# Meeting a Charged, Strand-Rich Surface: Minibinder Design Against MraZ

This site poses a mixed chemical problem. The target is the bacterial transcriptional regulator MraZ, and the surface in question is built largely from strand residues 18 to 25 and their neighbours. It offers a greasy spot at L25, two aromatic rings at Y19 and Y21, strand backbone with polar groups that can hydrogen bond, and positive charge from K26, R28, K33 and R99. A binder has to satisfy all of these at once, and a side chain that suits one may offend the next.

Target sequence: MGERARYLPFKKIMLIGEYRYHVGLKNRVALPKKFRDDLGEQVVAMRGYEGSIMVVSRKNWSKLVEEAIGGPLTDPKVRDTARFLMGSAHEVEFDAQGRFVLPPSLVEHAGTAAGKEVVFVGLGRWVELWSSDRWDSRLKKVIS

The binder is an 87-residue minibinder. Its helix 3 lies along the site, while helix 2 and the loop after it cover L25.

Starting binder sequence: QDPFVEFVRELVREFGTEAQARAFDDLVAEYRRQGIPFPSSNRLDELNDQSDNFLGDLFDFFADRGLPMSKANQDRIRGAVHAYNRQ

Predicted complex (target, then binder):
């Protein structure tokens, strides 16, 4: 870190909360403004685990990838993890309304076609996008 | 019937053309056909985000029909919707 452009106290970004939206026409969905403000201008979307979509700042994406695939290239689990995460990763382009397009591969992975209710969940360093039915089922297992 | 939809319809009539007003009605019909609900939330931040998504679809619907709305009028409508949501 060591940002000299920010004199004010270091702001620790903690992505928190749940936001429920619906996927709009042409598979467009708004990223909650709070998450857009906290994630910044350079945002990466990729396959997440359990059928979710991960949305993360470019800076944190690099760190998370290093954590996930740190290991020898001879380990097939390292290679498969890299294929799963990095093969789907792309930089998100936001329109004037703060929406991005869910590419077909991520729609298929997460079940998030137009009209589907979705949940954006802040998880500290990243955001996850879930179909609401999958999120509700997952959360029920976590808290039961 | 939906107060949000009626409010936005009036904004389109104020700032837009008759052709855009008809495109608005087509968008509303398409939302109903696809089962996409109109903006509704007890949390202002969610309501504004949902509204911005709806307005994005609306302005795209205009552009797809060769009837693009100016950025200035888009900003006026967005501002009016955000003010409406604060009530």
């Amino acid at each position: 870190m060591g940002e000299r452009a920010r004199y004010l106290p270091f702001k620790k970004i903690m992505l928190i909360g749940e936001y429920r939206y619906h996927v709009g026409l042409k598979n467009r969905v708004a990223l909650p403004k709070k998450f857009r403000d906290d994630l910044g201008e350079q945002v990466v979307a990729m396959r997440g685990y359990e059928g979710s979509i991960m949305v993360v700042s470019r800076k944190n994406w690099s760190k998370l990838v290093e954590e996930a695939i740190g290991g020898p290239l001879t380990d097939p689990k390292v290679r498969d993890t890299a294929r799963f995460l990095m093969g789907s990763a792309h930089e998100v382009e936001f329109d004037a309304q703060g929406r991005f397009v869910l590419p077909p591969s991520l729609v298929e992975h997460a079940g998030t076609a137009a009209g589907k209710e979705v949940v954006f969940v802040g998880l500290g360093r990243w955001v996850e996008l879930w179909s609401s039915d999958r999120w509700d089922s997952r959360l029920k297992k976590v808290i039961s | 019937q939906d107060p949000f939809v009626e409010f936005v319809r009036e904004l389109v009539r104020e700032f837009g053309t008759e052709a855009q007003a008809r495109a608005f009605d087509d968008l509303v019909a398409e939302y109903r056909r696809q089962g996409i609900p109109f903006p509704s939330s007890n949390r202002l931040d969610e309501l504004n985000d949902q509204s911005d998504n709806f307005l994005g679809d609306l302005f795209d619907f205009f552009a797809d029909r060769g009837l693009p709305m100016s950025k200035a009028n888009q900003d006026r409508i967005r501002g009016a919707v955000h003010a409406y949501n604060r009530q």

Structures and outcomes alike were computed, by comparing how a structure prediction model scored each interface, and nothing was measured. Whether any of these designs really binds is unknown. Each round changed the running best, and its mutations were kept only if the result moved ahead.

## Helix 3, from the tyrosines to K26

Round 1 combined three helix 3 mutations in the binder: E46L, D52E and D64K. The modelled interaction got weaker, and the starting design remained the running best. E46 had packed on the target's Y19 and Y21 and hydrogen bonded to the backbone of R20; L46 only grazed R20. D64 had formed a salt bridge with K26, whereas K64 sat near K26 and R28 with the same charge as theirs. Repulsion there probably contributed. Position 52 stayed at the margin, near Q97. Binder residues E30 and R43 also lost their contacts with L25, E18 and Y19.

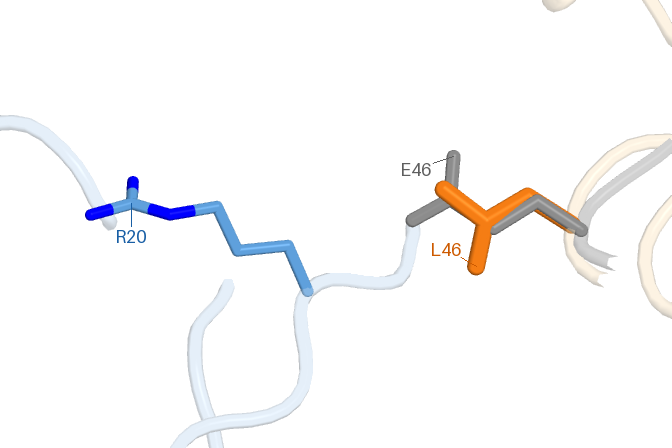
E46L on the binder, with the old side chain in gray, the new one in orange and target residue R20 in blue, the old binder being laid onto the new pose. Throughout, dashed lines are the polar contacts of just the one model drawn; a bond that most other predictions lack is treated as absent in the text.

Round 2 brought L27Y and E30M on helix 2 together with D57R on helix 3. Predicted affinity was much lower, and nothing was carried forward. In the running best, L27 lay at the edge of L25 and E30 packed on it, while D57 hydrogen bonded to the backbone of L25 and formed a salt bridge with R99. The model could not place the variant reliably, so there are no new contacts to read. One plausible factor is D57R, which swapped an acid for a positive charge facing the positive R99.

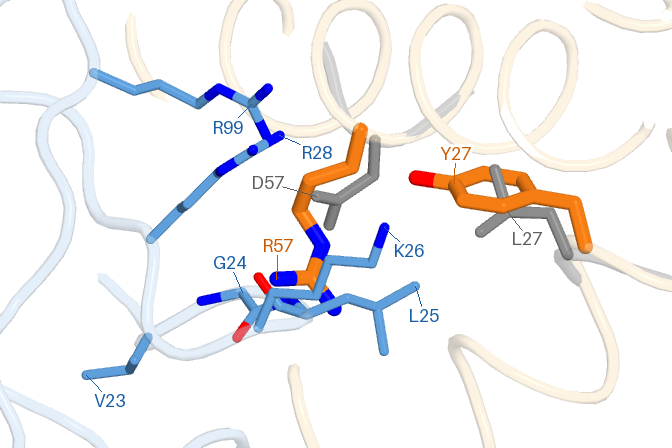
D57R and L27Y, with the variant laid onto the earlier design's pose near target residues V23, G24, L25, K26, R28 and R99.

## The loop before helix 3 and the tyrosine strand

Round 3 paired Y31F on helix 2 with R43W in the loop leading into helix 3. The pair came out behind in the prediction and was dropped. F31 still packed on L25, as Y31 had. R43 had hydrogen bonded to the backbone of E18 and packed on Y19; W43 held no steady contact. Losses spread further, to E30 on L25, E46 at the R20 backbone and D49 on P32. Tryptophan's bulk may have disturbed this edge, though the two mutations were not separated.

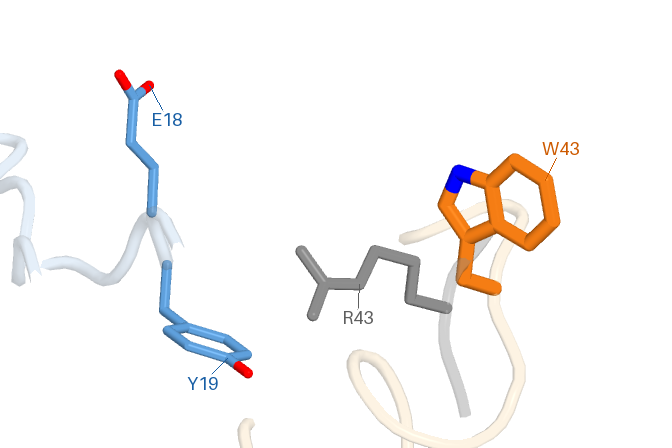
R43W in the binder's loop, beside target residues E18 and Y19.

Round 4 returned to E46L, now with D64L and with R78Y on helix 4. The predicted effect was negative, so the running best stood. L46 packed on Y21 but lost Y19 and the hydrogen bond to the R20 backbone. L64 merely skirted K26, which D64 had paired with. There were gains too: Y78 hydrogen bonded to Q97, N53 to R99 through its own backbone, and D57 added a salt bridge with R28. They did not make up for the rest, perhaps because leucine can offer neither charge nor a hydrogen bond at positions 46 and 64.

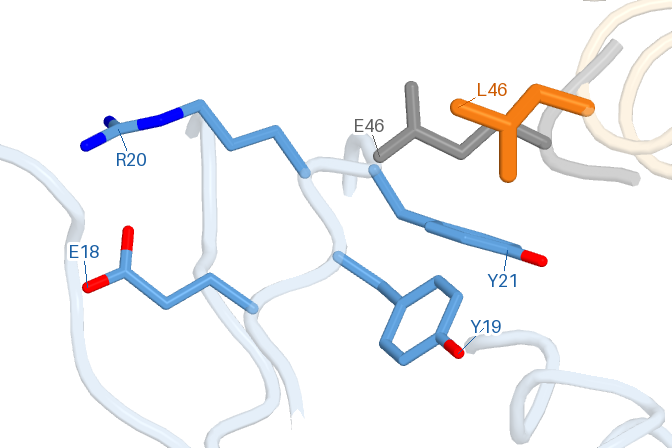
E46L on helix 3, beside target residues E18, Y19, R20 and Y21.

Round 5 placed two tyrosines on helix 3, D52Y and D60Y. This pair was expected to reduce affinity, and it was not kept. D60 had formed salt bridges with both R28 and R99; Y60 instead packed on R28. Position 52 still only brushed Q97, and R78 gained a hydrogen bond to that same residue. Giving up a negative charge between two arginines may have cost something, but D52Y came along and clouds the reading.

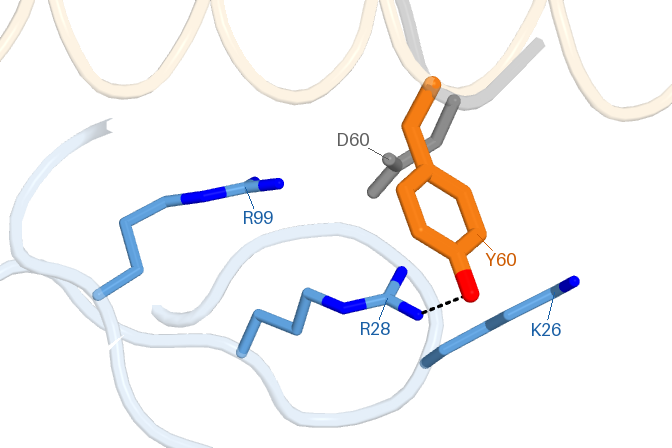
D60Y on helix 3, near target residues K26, R28 and R99.

## Around L25, and the flank at Y19

Round 6 joined Y31V on helix 2 to I36W in the following loop. The prediction barely moved, and the running best was retained. V31 lost the packing on L25 that Y31 had supplied, while W36 covered L25, A114 and G115, where I36 had packed on G24 and L25. Elsewhere, D45 gained a hydrogen bond to Y19 and N53 gained two to the backbones of H22 and A30, but E30, E46 and N53 gave up packing. The larger ring at 36 may have offset the smaller side chain at 31.

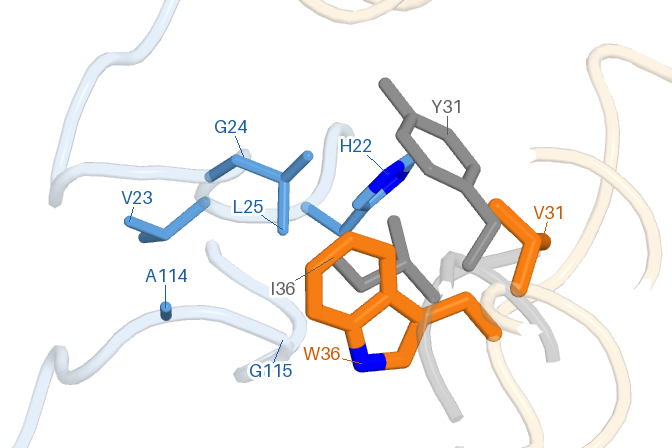
I36W and Y31V, around target residues H22, V23, G24, L25, A114 and G115.

Round 7 tested R43M in the loop with E46M and D57I on helix 3. The modelled interaction became much weaker, and the set was discarded. The polar and charged contacts at stake were those of R43 with E18, E46 with the R20 backbone, and D57 with L25 and R99. No dependable pose emerged, so the fate of each is unknown. All three changes replaced a charged side chain with an uncharged one, which may be too much to remove at once.

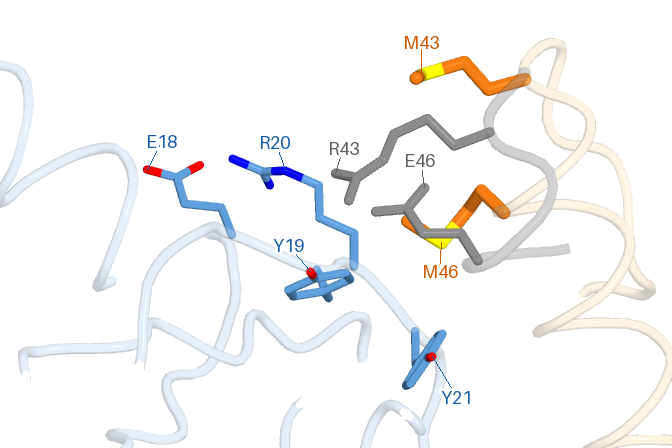
E46M and R43M, beside target residues E18, Y19, R20 and Y21.

Round 8 put acids side by side at the start of helix 3 with R43D and D45E. It landed level with the running best and was not carried forward. D43 lost R43's contacts with E18 and Y19, but the longer E45 hydrogen bonded to the backbone of K34. D52 gained packing on Q97, while E46 and Q50 both lost hydrogen bonds to the R20 backbone. Gains and losses may simply have balanced, which suggests that R43's contacts were not indispensable.

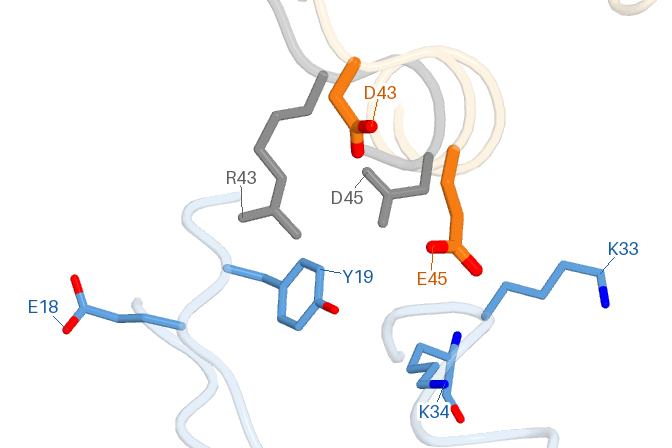
D45E and R43D, near target residues E18, Y19, K33 and K34.

Round 9 combined D45I and D60Q on helix 3 with R78S on helix 4. Predicted affinity was essentially unchanged, and the running best stayed put. I45 packed on Y19, which D45 had only grazed. Q60 kept a faint touch on R28 but lost both salt bridges, S78 made no steady contact, and I36 gained packing on A114. New greasy contact may have covered for the lost charge pairing. D60 thus looks helpful rather than essential.

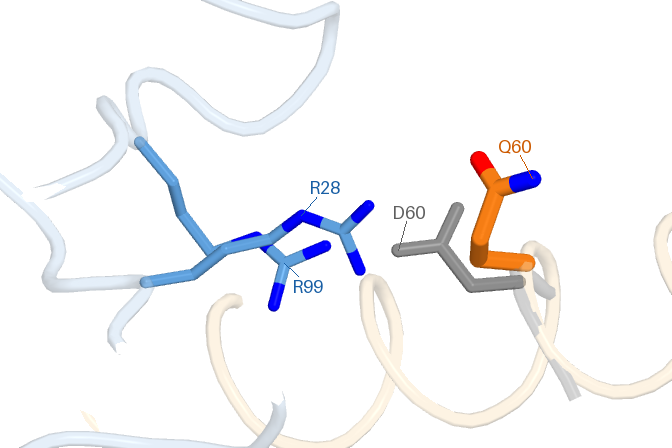
D60Q on helix 3, beside target residues R28 and R99.

## The core of helix 3

Round 10 repeated R43M and D57I, this time leaving E46 alone. The predicted effect was strongly negative, and the running best did not change. Again no pose could be trusted. This is an instructive comparison with round 7: the collapse did not need E46M. Isoleucine cannot pair with R99 or hydrogen bond through its side chain to the L25 backbone as D57 did, a likely contributor, although R43M was still present.

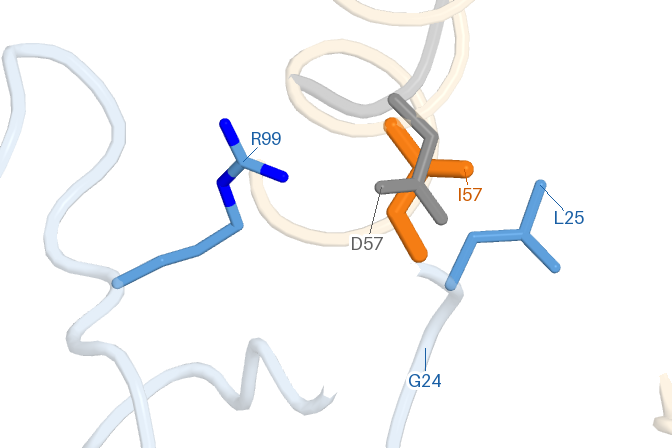
D57I on helix 3, facing target residues G24, L25 and R99.

Round 11 changed three helix 3 positions, with E46T, D57H and F59M. It came out far behind in the prediction and was set aside. F59 had only skimmed Q97, whereas E46 and D57 held the contacts already described. Once more the model settled on no reliable arrangement. Histidine lacks aspartate's negative charge, so a weakened match to R99 is a reasonable suspicion, but three simultaneous mutations prevent a firm assignment.

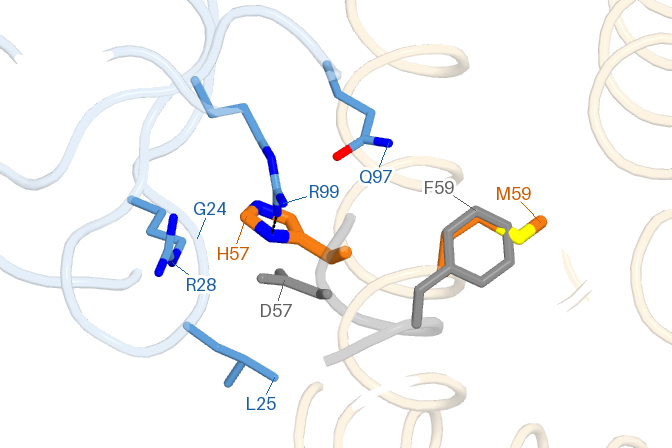
D57H and F59M, near target residues G24, L25, R28, Q97 and R99.

Round 12 mixed I36Q in the loop with D45V and F61Y on helix 3. The prediction called it even, so the mutations were left behind. Q36 exchanged packing on G24 and L25 for a hydrogen bond to the V23 backbone. Y61 went on packing against L25 as F61 had, V45 found no steady partner, and F59 gained packing on Q97. R43 lost its packing on Y19, and Q50 its hydrogen bond to the R20 backbone. Glutamine's polar group may have repaid the greasy contact it gave up.

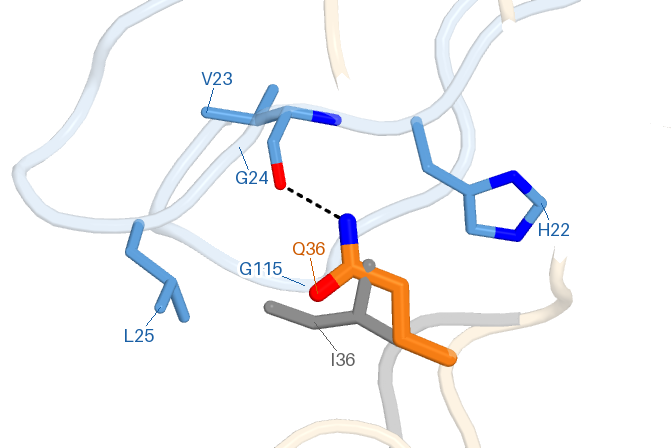
I36Q in the loop, near target residues H22, V23, G24, L25 and G115.

## The backbone from H22 to A30, and the outer helices

Round 13 spanned E14R on helix 1, P37G in the loop and N53Q on helix 3. The modelled interaction got stronger, and all three mutations entered the running best. Position 14 had no steady target contact before or after. G37 kept only a trace of P37's packing on H22, and E30 lost L25. The visible gain was at 53: N53 had packed on A30 and R99, while Q53 hydrogen bonded to the backbones of H22, R28 and A30 and packed on V29 and A30. Glutamine's longer amide side chain may explain its wider reach, though the round did not isolate it.

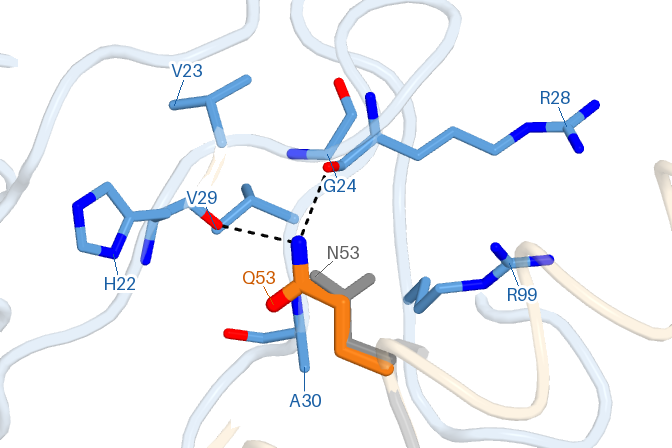
N53Q on helix 3, near target residues H22, V23, G24, R28, V29, A30 and R99.

Round 14 added E6D on helix 1 and R78L on helix 4. Predicted affinity was higher again, and both mutations were kept. The contacts do not explain why. Position 6 touched nothing on the target, position 78 only grazed Q97 with either residue, and Q53 even lost its hydrogen bond to the R28 backbone.

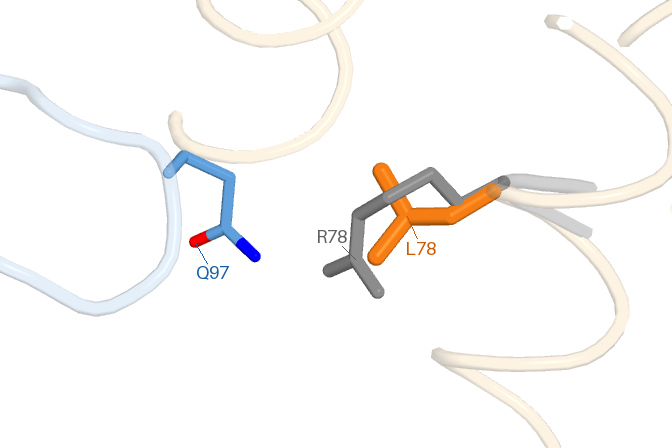
R78L on helix 4, beside target residue Q97.

Round 15 set I36F in the loop beside G56H on helix 3. The pair was expected to reduce affinity greatly, and the running best was kept. F36 packed on L25, A114 and G115, much as I36 had packed on G24, L25 and G115. G56 had hydrogen bonded to R99 through its backbone; H56 lost that and packed on Q97. D52 gained a salt bridge with K33, but E46, D49 and Q53 each lost some packing. Histidine's added bulk, where glycine has no side chain, may have forced a shift.

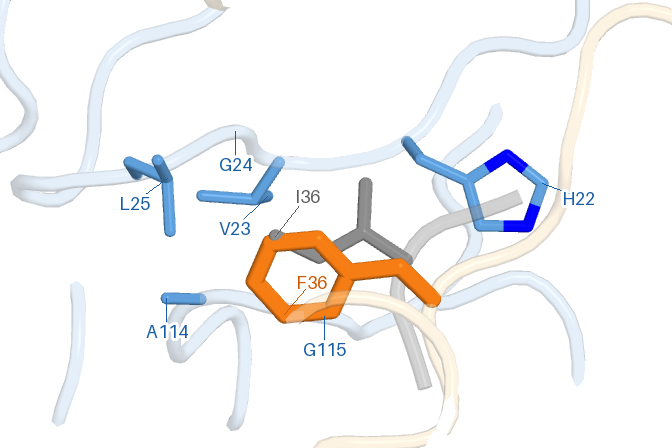
I36F in the loop, near target residues H22, V23, G24, L25, A114 and G115.

Round 16 altered two central helix 3 positions, Q53M and D57R. Predicted affinity fell sharply, and neither mutation was retained. Q53 had been hydrogen bonding to the backbones of H22 and A30, and D57 to that of L25 while pairing with R99. The model gave no credible new pose. Methionine cannot replace glutamine's hydrogen bonds, and arginine brings like charge towards R99; either or both could be involved.

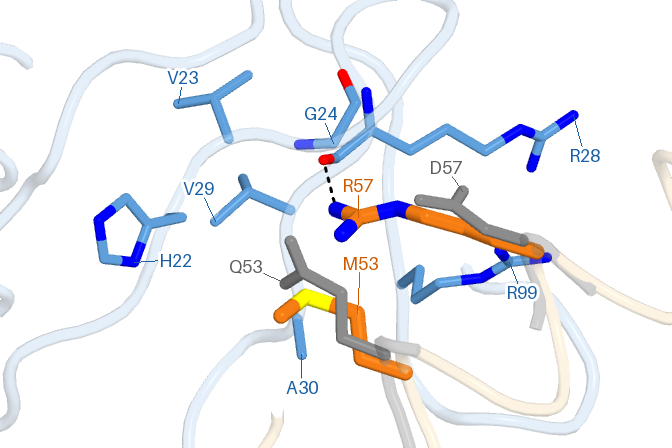
Q53M and D57R, near target residues H22, V23, G24, R28, V29, A30 and R99.

## L25 and the tyrosines together

Round 17 united L27F on helix 2 with E46M on helix 3. It came out ahead in the prediction and became the running best. F27 packed on L25, which L27 had only brushed. M46 gave up E46's hydrogen bond to the R20 backbone but packed on Y19, R20 and Y21, and Q53 regained its hydrogen bond to the R28 backbone. Broader nonpolar contact at both sites is a sensible explanation, with the credit shared.

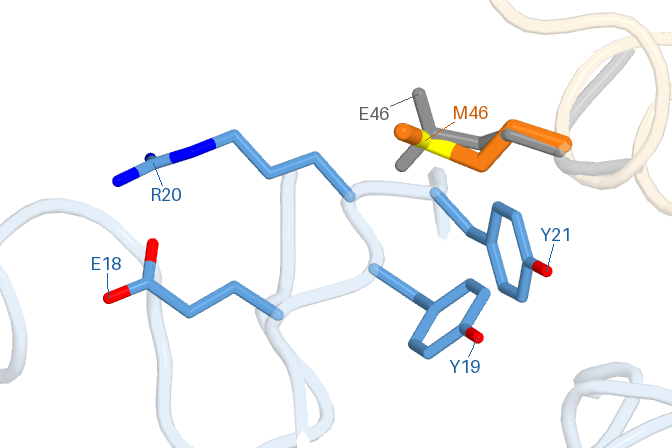
E46M on helix 3, beside target residues E18, Y19, R20 and Y21.

## The finished interface

The design from round 17 was the overall best, predicted to be far stronger than the start. It carries E6D, E14R, L27F, P37G, E46M, N53Q and R78L, and its interface was modelled with confidence.

Final binder sequence: QDPFVDFVRELVRRFGTEAQARAFDDFVAEYRRQGIGFPSSNRLDMLNDQSDQFLGDLFDFFADRGLPMSKANQDRILGAVHAYNRQ

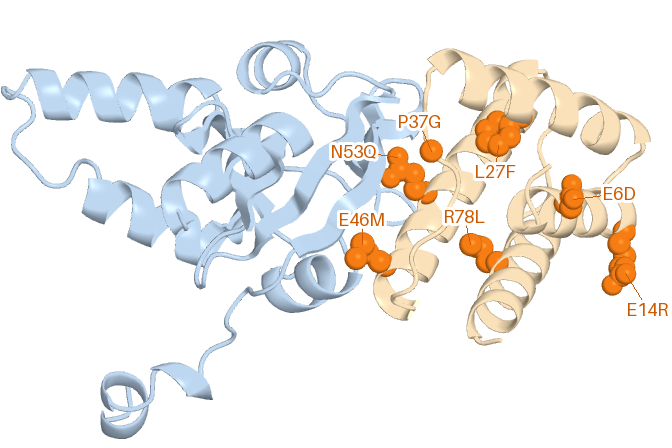
The whole final complex, with the target in pale blue, the binder in pale orange and the side chains that differ from the start as orange spheres.

## What this target wants from a binder

The predictions favor an acid at the centre of helix 3. Every round that replaced D57, whether with R, I or H, collapsed, though never with D57 changed alone. Its negative charge suits R99, and its side chain also reaches the L25 backbone. D60 and D64 extend this acidic match to R28, R99 and K26. D60 appears more forgiving, since Q came out level in one combination; D64 was replaced only alongside E46L, so its own value is less certain.

Next to these acids, position 53 favors a polar side chain long enough to hydrogen bond with the strand backbone, and glutamine did this in the final model. G56 is best left small, on the evidence of one mixed round. D49 and Q50, never mutated, supply further polar contacts around Y21, K33 and the R20 backbone.

Near the tyrosines, shape seems to matter as well as polarity. At 46, methionine succeeded alongside L27F, while leucine fell behind in both of its combinations. R43 makes good contacts with E18 and Y19, yet R43D broke even in its pairing, so it is useful but not proven essential.

L25 wants nonpolar cover, with F27, Y31 and I36 sharing the job in the final model. Position 36 tolerated W and Q in mixed rounds, so no single side chain is demanded there. The main things to avoid are positive charge facing K26, R28 or R99, and the loss of D57. The gains that came with E6D and R78L remain unexplained and are better treated as observations than as rules.